User: The target is a bacterial cold shock domain-containing protein: MDKTAARGIVPGPSSGVIRSYTPQRPPFGGYITDDTSGKDLYVHKSAVVDAGVAGLEAGQRVTYSIVEDGFGGFKASGLAVGE
The starting antibody Fv, numbered sequentially along each chain, is: VH: EVQLVESGGGLIQPGGSLRLSCAASGLTFSLDYLSWVRQAPGKGLEWVSVINNLGKANYADSVKGRFTISRDNSKNTLYLQMNSLRAEDTAVYYCARIYPGPTSWGQGTLVTVSS VL: DIQMTQSPSSLSASVGDRVTITCQASQDIDDDLNWYQQKPGKAPKLLIYDADDLDTGVPSRFSGSGSGTDFTFTISSLQPEDIATYYCQQAKKLPVTFGQGTRLEIK

Here is the predicted structure of the unmutated complex.
Amino acid sequence: MDKTAARGIVPGPSSGVIRSYTPQRPPFGGYITDDTSGKDLYVHKSAVVDAGVAGLEAGQRVTYSIVEDGFGGFKASGLAVGE
Amino acid sequence: EVQLVESGGGLIQPGGSLRLSCAASGLTFSLDYLSWVRQAPGKGLEWVSVINNLGKANYADSVKGRFTISRDNSKNTLYLQMNSLRAEDTAVYYCARIYPGPTSWGQGTLVTVSS
Amino acid sequence: DIQMTQSPSSLSASVGDRVTITCQASQDIDDDLNWYQQKPGKAPKLLIYDADDLDTGVPSRFSGSGSGTDFTFTISSLQPEDIATYYCQQAKKLPVTFGQGTRLEIK
Repeated sequence: MDKTAARGIVPGPSSGVIRSYTPQRPPFGGYITDDTSGKDLYVHKSAVVDAGVAGLEAGQRVTYSIVEDGFGGFKASGLAVGE
Repeated sequence: EVQLVESGGGLIQPGGSLRLSCAASGLTFSLDYLSWVRQAPGKGLEWVSVINNLGKANYADSVKGRFTISRDNSKNTLYLQMNSLRAEDTAVYYCARIYPGPTSWGQGTLVTVSS
Repeated sequence: DIQMTQSPSSLSASVGDRVTITCQASQDIDDDLNWYQQKPGKAPKLLIYDADDLDTGVPSRFSGSGSGTDFTFTISSLQPEDIATYYCQQAKKLPVTFGQGTRLEIK
């Protein structure tokens, strides 16, 4: 396994750009292209609802915290739109 | 919608090797976490391995060092290379899209390890 | 590792009965718990995710509740097609673990 592929994502505050958001069908959420790592991060629709945001569109800028996802990877939590 | 079809199961002797394949269709294959879960005859479900969207793999202790999970995103295919097979590896092996979102399962392929 | 303990291991009930299955985690998993139905000879099918969210197309007679370590799965009015084995599964951390299953039969 190539170690460099895992090196770009670390837990903690981050920012990125929405790649896609499909809350009504699988994966019931969206993906963010993370600014620091350049990697795609999953965000569940519940994090969007918790942020008080009606929805997300590709190209929107967001801030969030990177947290562990229970499957050995990472996801976005604590979402906010803007900046 | 994700559709998952396993293949490559069969009868093999202890100590042998077998490679399972899982053909997937769906728009998010390259972003999905993909997993193998097995079920011995008459028994419960046991997670075997997961590979994330970045190619990082994790394994159950019972298969570490013997099994290797891999994915080929250009072919929308998940693989499980099984080496040093033992009788206790006998099971139906399911391919699953385990994350993100709700889990989707294939129909399974039977692996029988017997002399 | 997080161990998942289901109760009961099997049960028989009549059509129309309320059926309850419990699942206990050995440590706090928040609401990261799924419930699956598996009919004989078939792959498992997701019914409930995040402890209490029904998957698309799942009949409303199925429900789940709980958080932390104690979780409950309920069928409000048992139907003949609900004959299956039911599994809980934690999605909190690796290794992924399942309950041992509950075999449900119709009297």

Reply: All structures and binding outcomes here are computed by a model, not measured.

User: Does heavy Y33->L + heavy N53->Q damage the interface? Y33 hydrogen-bonds to target D69 and rests against target D69 and F71, while N53 only grazes target D40.

Reply: Yes, predicted binding falls sharply, and the model cannot place the antibody with confidence. Leucine has neither tyrosine's ring nor its hydroxyl, so losing Y33 is the likelier cause, though the mutations are not separated. The starting design remains the incumbent.

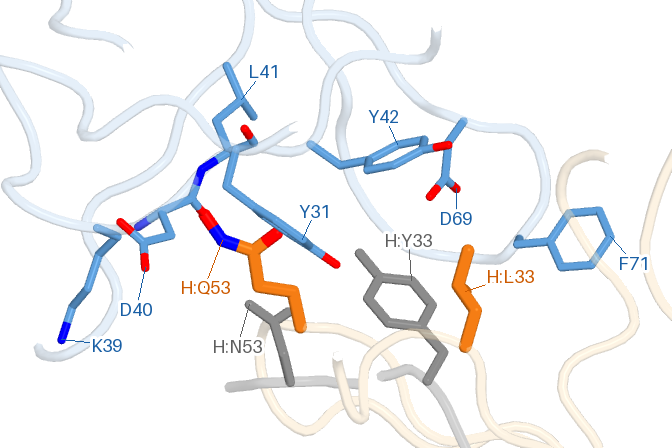
Heavy Y33->L + heavy N53->Q near target D40, D69 and F71, with old side chains gray, new ones orange and target residues blue. Here and below, any dashes link polar atoms that lie close in one sampled model; the description keeps to bonds found in a majority of the models.

User: Is binding worse or better with heavy N53->H + heavy Y99->F? N53 has that slight contact with target D40, and Y99, in CDR-H3, lies against target Y42, D69 and F71.

Reply: Worse, by the prediction, so the incumbent stays. F99 keeps the same partners, H53 hydrogen-bonds to the backbone of target D40, and heavy L54 reaches target K39. These contacts don't explain the decline.

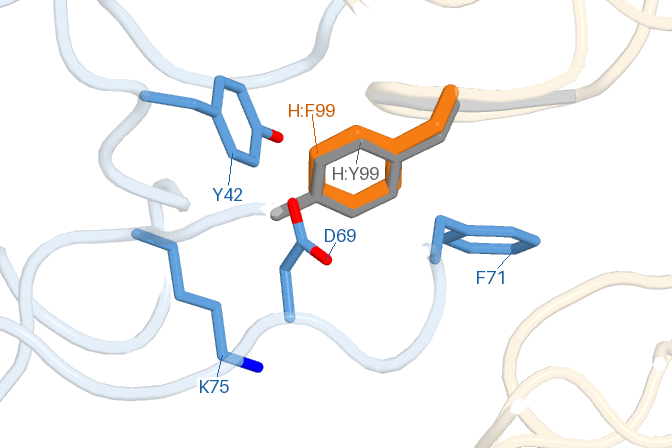
Heavy Y99->F beside target Y42, D69, F71 and K75.

User: Quick sanity check on heavy L31->Q + heavy P102->L: gain, loss, or wash? L31 leans on target Y31, and P102 on target F28.

Reply: A large predicted loss, with no reliable pose, and the variant is dropped. Glutamine puts a polar group where leucine covered an aromatic ring, and removing proline may loosen CDR-H3. Either could be responsible.

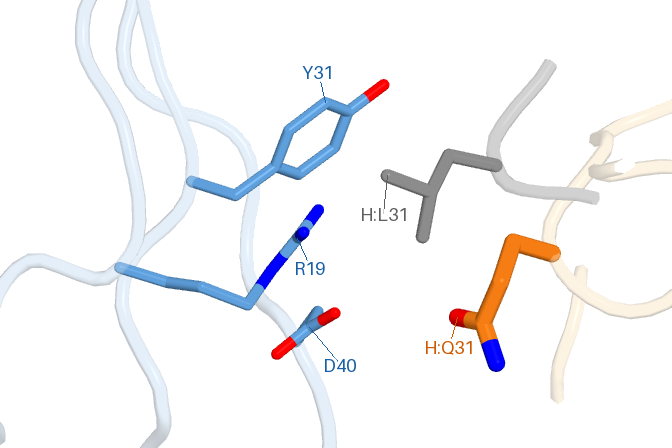
Heavy L31->Q near target R19, Y31 and D40.

User: Should light D50->A + light L94->H be avoided? D50 brushes target H44. L94, in CDR-L3, makes a backbone-to-backbone hydrogen bond with target G70 and touches target F71.

Reply: Yes, modelled binding drops, and the incumbent stands. H94 keeps both interactions and light Y49 meets target F28, but A50 has no lasting contact. The cost could come from losing the carboxylate near target H44 or from placing a polar ring beside target F71.

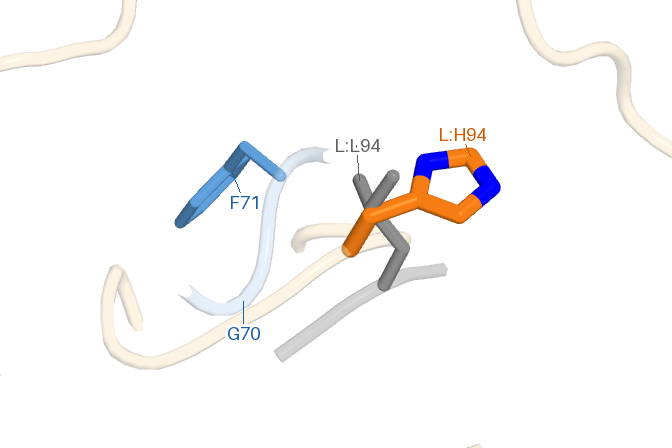
Light L94->H beside target G70 and F71, with the old binder laid onto the new pose.

User: Does heavy L31->N + light A91->G harm the interface? L31 covers target Y31, and A91 lightly touches target D69 and F71.

Reply: Yes, binding likely suffers, and the pose is uncertain, so neither is kept. A polar residue at heavy 31 again accompanies a decline, suggesting that target Y31 prefers a hydrophobic neighbor. Glycine could also make CDR-L3 too flexible.

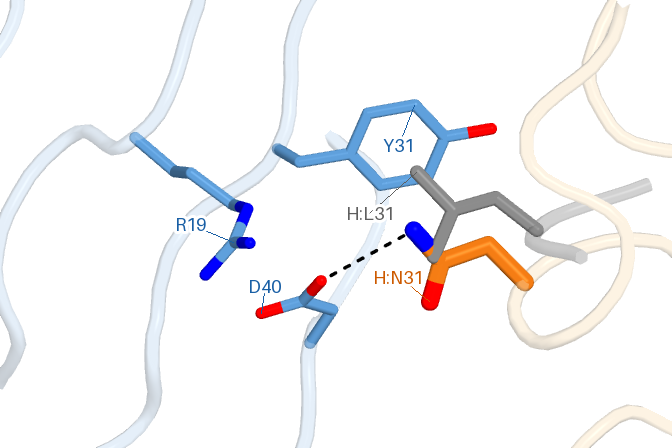
Heavy L31->N near target R19, Y31 and D40.

User: Is binding worse or better with light K93->N? The lysine only skims target G70.

Reply: Neither; predicted binding is about the same, and the incumbent keeps its lysine. N93 skims target G70 and F71, and light Y49 settles against target F28. The positive charge here seems to contribute little.

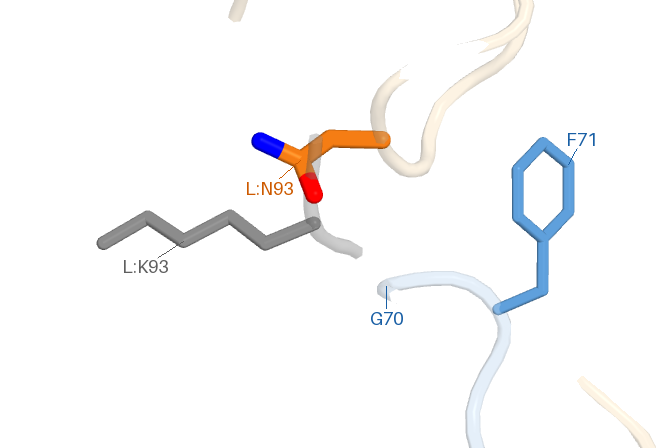
Light K93->N beside target G70 and F71.

User: Heavy G101->P: gain, loss, or wash? The glycine sits between two CDR-H3 prolines and makes faint contact with target P27 and Y42.

Reply: A predicted gain, and this variant becomes the incumbent. P101 itself only brushes target P27, F28 and Y42. Elsewhere, heavy P102 reaches target P26, heavy L54 meets target K39, and light Y49 meets target F28. Proline restricts the backbone far more than glycine does, so it plausibly holds the loop in a shape that fits this patch of rings.

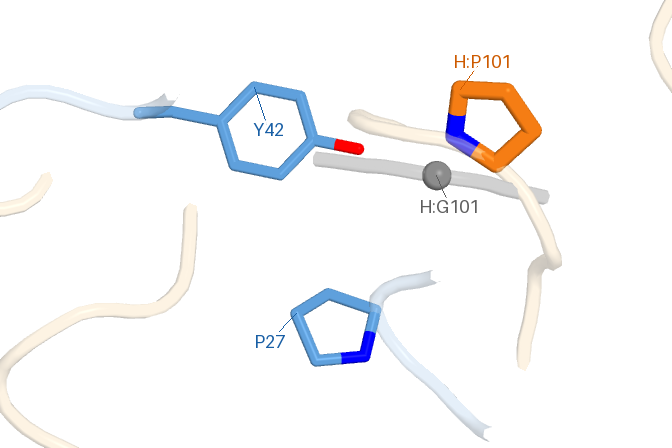
Heavy G101->P beside target P27 and Y42.

User: Should light L94->S be avoided? The leucine touches target F71, and its backbone bonds to target G70.

Reply: Not necessarily; it is predicted to be about neutral, and the incumbent is unchanged. S94 keeps both interactions and adds a hydrogen bond to the backbone of target G70. Heavy N52 bonds to the backbone of target F71, and heavy L54 shifts from target K39 to F74, but heavy Y99 loses target D69 and F71. The new polar contacts may offset the lost packing.

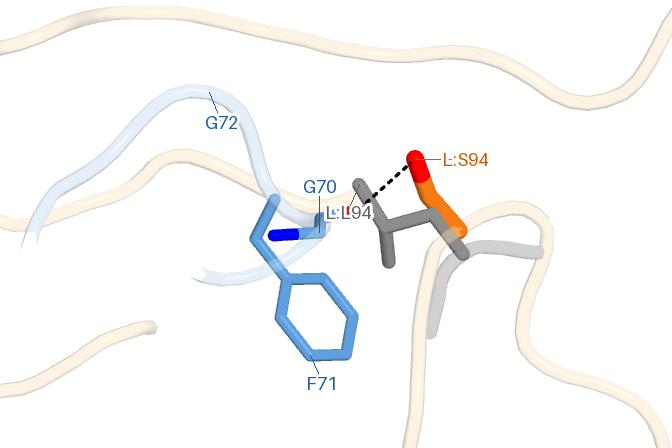
Light L94->S beside target G70, F71 and G72.

User: Does heavy P100->Y damage the interface? In the incumbent, this proline rests on target Y42.

Reply: Yes, binding is expected to weaken, so the proline stays. Y100 still touches target Y42, and new contacts appear, including hydrogen bonds from the backbones of heavy L31 and P101 to target Y31 and H44. However, the contacts gained with P101, to target P26, F28 and K39, disappear. A larger residue with a freer backbone probably shifts how the loop sits.

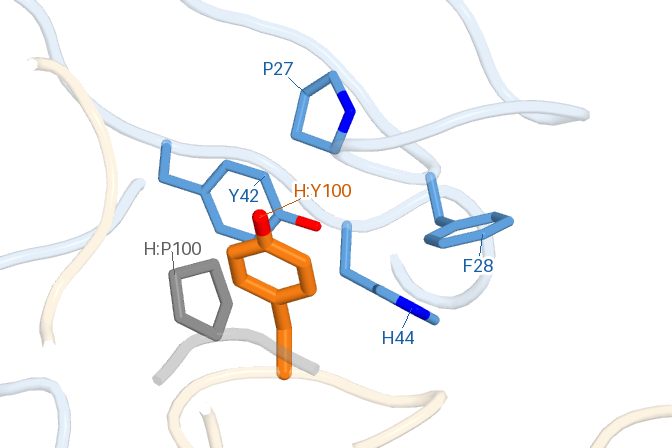
Heavy P100->Y among target P27, F28, Y42 and H44.

User: Is binding worse or better with heavy L54->E + light Y49->W? L54, in CDR-H2, lies along target K39, and Y49, a framework residue, touches target F28.

Reply: Better in the model, and both mutations join the incumbent. E54 still lies along target K39 and now forms a salt bridge with it, while W49 keeps the contact with target F28. Glutamate complements the lysine's charge, and tryptophan offers a broader aromatic face. Either or both may account for the improvement.

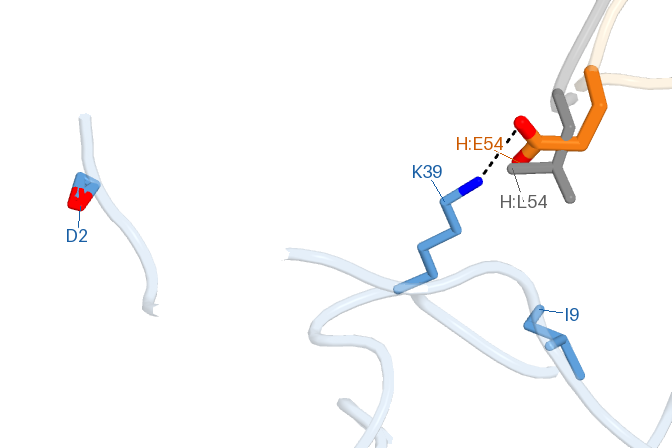
Heavy L54->E with target D2, I9 and K39.

User: Quick check on heavy Y33->F + heavy Y99->P: gain, loss, or wash? Both tyrosines touch target D69 and F71; Y33 also hydrogen-bonds to D69, and Y99 reaches target Y42.

Reply: A steep predicted loss, with no trustworthy pose, so the incumbent holds. Phenylalanine lacks the hydroxyl that can bond to target D69, while proline removes the aromatic ring at heavy 99 and constrains the backbone. Both are plausible causes.

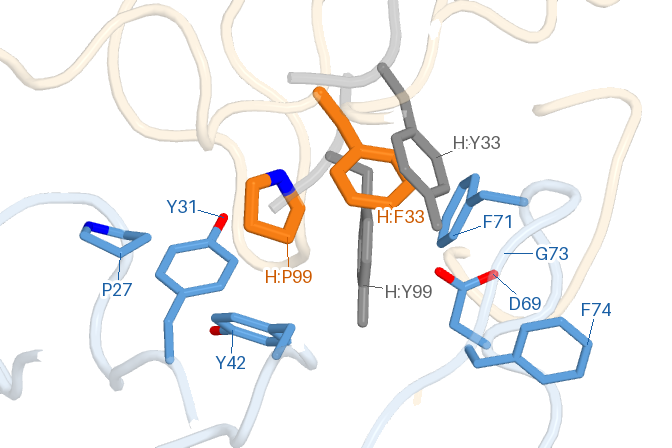
Heavy Y33->F + heavy Y99->P among target Y31, Y42, D69 and F71.

User: Should heavy Y99->L + light K92->T be avoided? Y99 spans target Y42, D69 and F71, while K92 grazes target D69, G70 and F71.

Reply: Yes, computed binding drops heavily, and neither is carried forward. L99 retains only target F71, which T92 merely grazes. Heavy I98, P100 and P101 lose their contacts with target F71, P27 and Y42, respectively, despite new ones elsewhere, such as heavy R97 bonding to the backbone of target P27. Leucine seems unable to span the site as a ring does, though T92 may contribute.

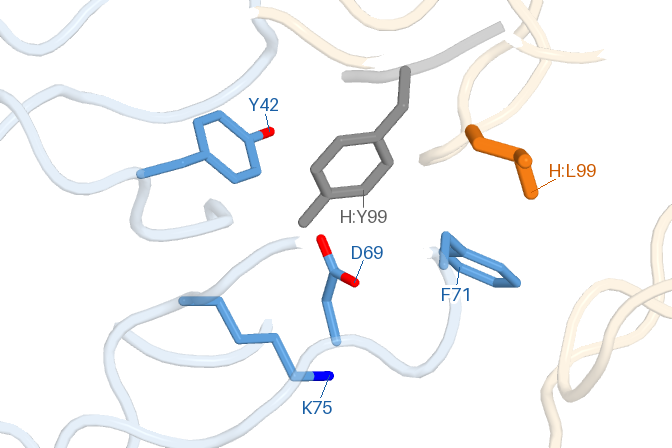
Heavy Y99->L beside target Y42, D69, F71 and K75.

User: Does heavy L31->S + heavy N58->W hurt the interface? L31 sits against target Y31, and N58 is just within reach of target F71 and G72.

Reply: Yes, predicted binding suffers badly, and the incumbent stays. S31 makes no persistent contact. W58 lies against target G72, and contacts appear with target H44, F71 and G73, while light K93 loses target G70. Uncovering target Y31 fits the earlier declines with polar residues at heavy 31, but the bulky tryptophan could also disturb the fit.

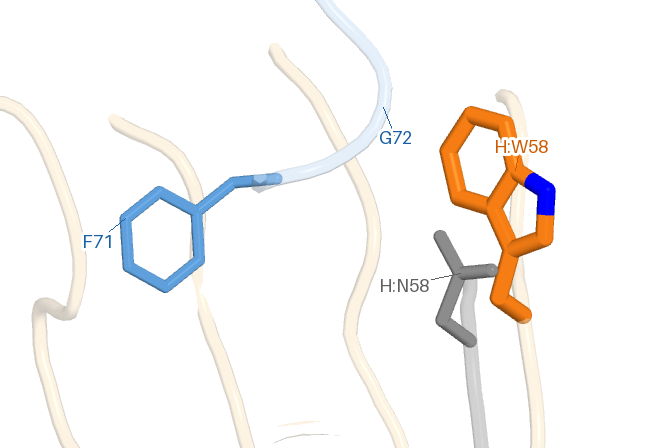
Heavy N58->W beside target F71 and G72.

User: Is binding worse or better with light L94->Y? Leucine is still in place, touching target F71 and bonded through its backbone to target G70.

Reply: Far worse, the model predicts, and no dependable pose emerges, so L94 stays. Serine is tolerated here, whereas tyrosine alone and histidine in a pair both fare worse. That suggests there is little room for a ring where the two backbones meet.

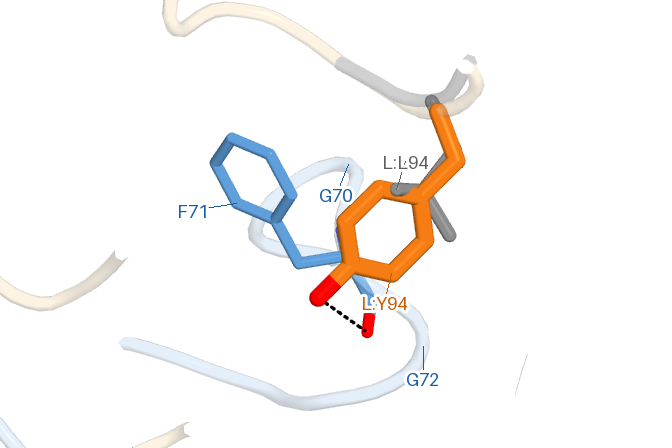
Light L94->Y beside target G70, F71 and G72.

User: Heavy Y99->F + heavy T103->F: gain, loss, or wash? Y99 contacts target Y42, D69 and F71, and T103 has no regular contact with the target.

Reply: A predicted gain, making this the new incumbent. F99 keeps those partners and adds target K75. Heavy Y33 gains target G73, while heavy P102 loses target P26. F103 stays clear of the target, so any effect it has is probably indirect. F99 also appears in the weaker variant with heavy H53, on an earlier background, so it cannot take the credit alone; the hydroxyl simply seems dispensable.

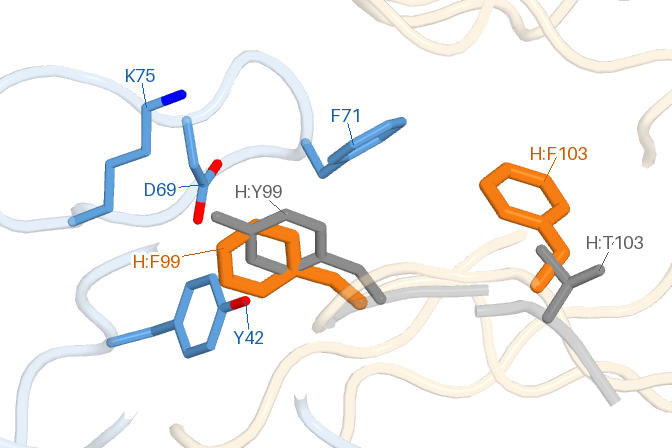
Heavy Y99->F + heavy T103->F, with target Y42, D69, F71 and K75.

User: Which design is best overall?

Reply: The current incumbent, carrying heavy L54->E + heavy Y99->F + heavy G101->P + heavy T103->F + light Y49->W. It is predicted to bind far better than the start, with a confidently modelled interface.

Its sequence is: VH: EVQLVESGGGLIQPGGSLRLSCAASGLTFSLDYLSWVRQAPGKGLEWVSVINNEGKANYADSVKGRFTISRDNSKNTLYLQMNSLRAEDTAVYYCARIFPPPFSWGQGTLVTVSS VL: DIQMTQSPSSLSASVGDRVTITCQASQDIDDDLNWYQQKPGKAPKLLIWDADDLDTGVPSRFSGSGSGTDFTFTISSLQPEDIATYYCQQAKKLPVTFGQGTRLEIK

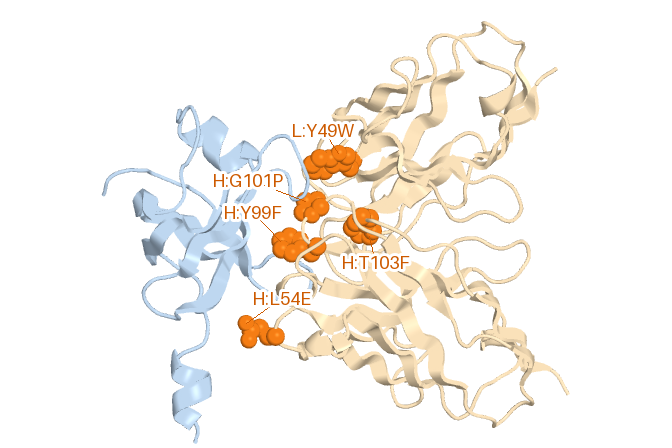
The whole final complex, with the target pale blue, the binder pale orange and side chains that differ from the start as orange spheres.

User: What does this target want from a binder?

Reply: The predictions favor enclosing target F71 with heavy Y33, I98 and F99 and light L94 and V96. Heavy 33 appears to need tyrosine, which also hydrogen-bonds to target D69, and heavy 99 an aromatic ring that reaches target Y42. Light 94 suits leucine or serine, with its backbone bonded to target G70.

Prolines at heavy 100 to 102 are favored against target P27, F28 and Y42, probably for their rigidity as well as their packing. Around this core, the best design has hydrophobic heavy L31 on target Y31, acidic heavy E54 at target K39, aromatic light W49 on target F28, and light D50 hydrogen-bonded to target H44.

The predictions argue against tyrosine at light 94 or heavy 100, each tested alone. Paired mutations also argue, less firmly, against polar residues at heavy 31, replacing heavy Y33, and removing the ring at heavy 99. An added hydrogen bond is no guarantee of better predicted binding, especially when existing packing is lost.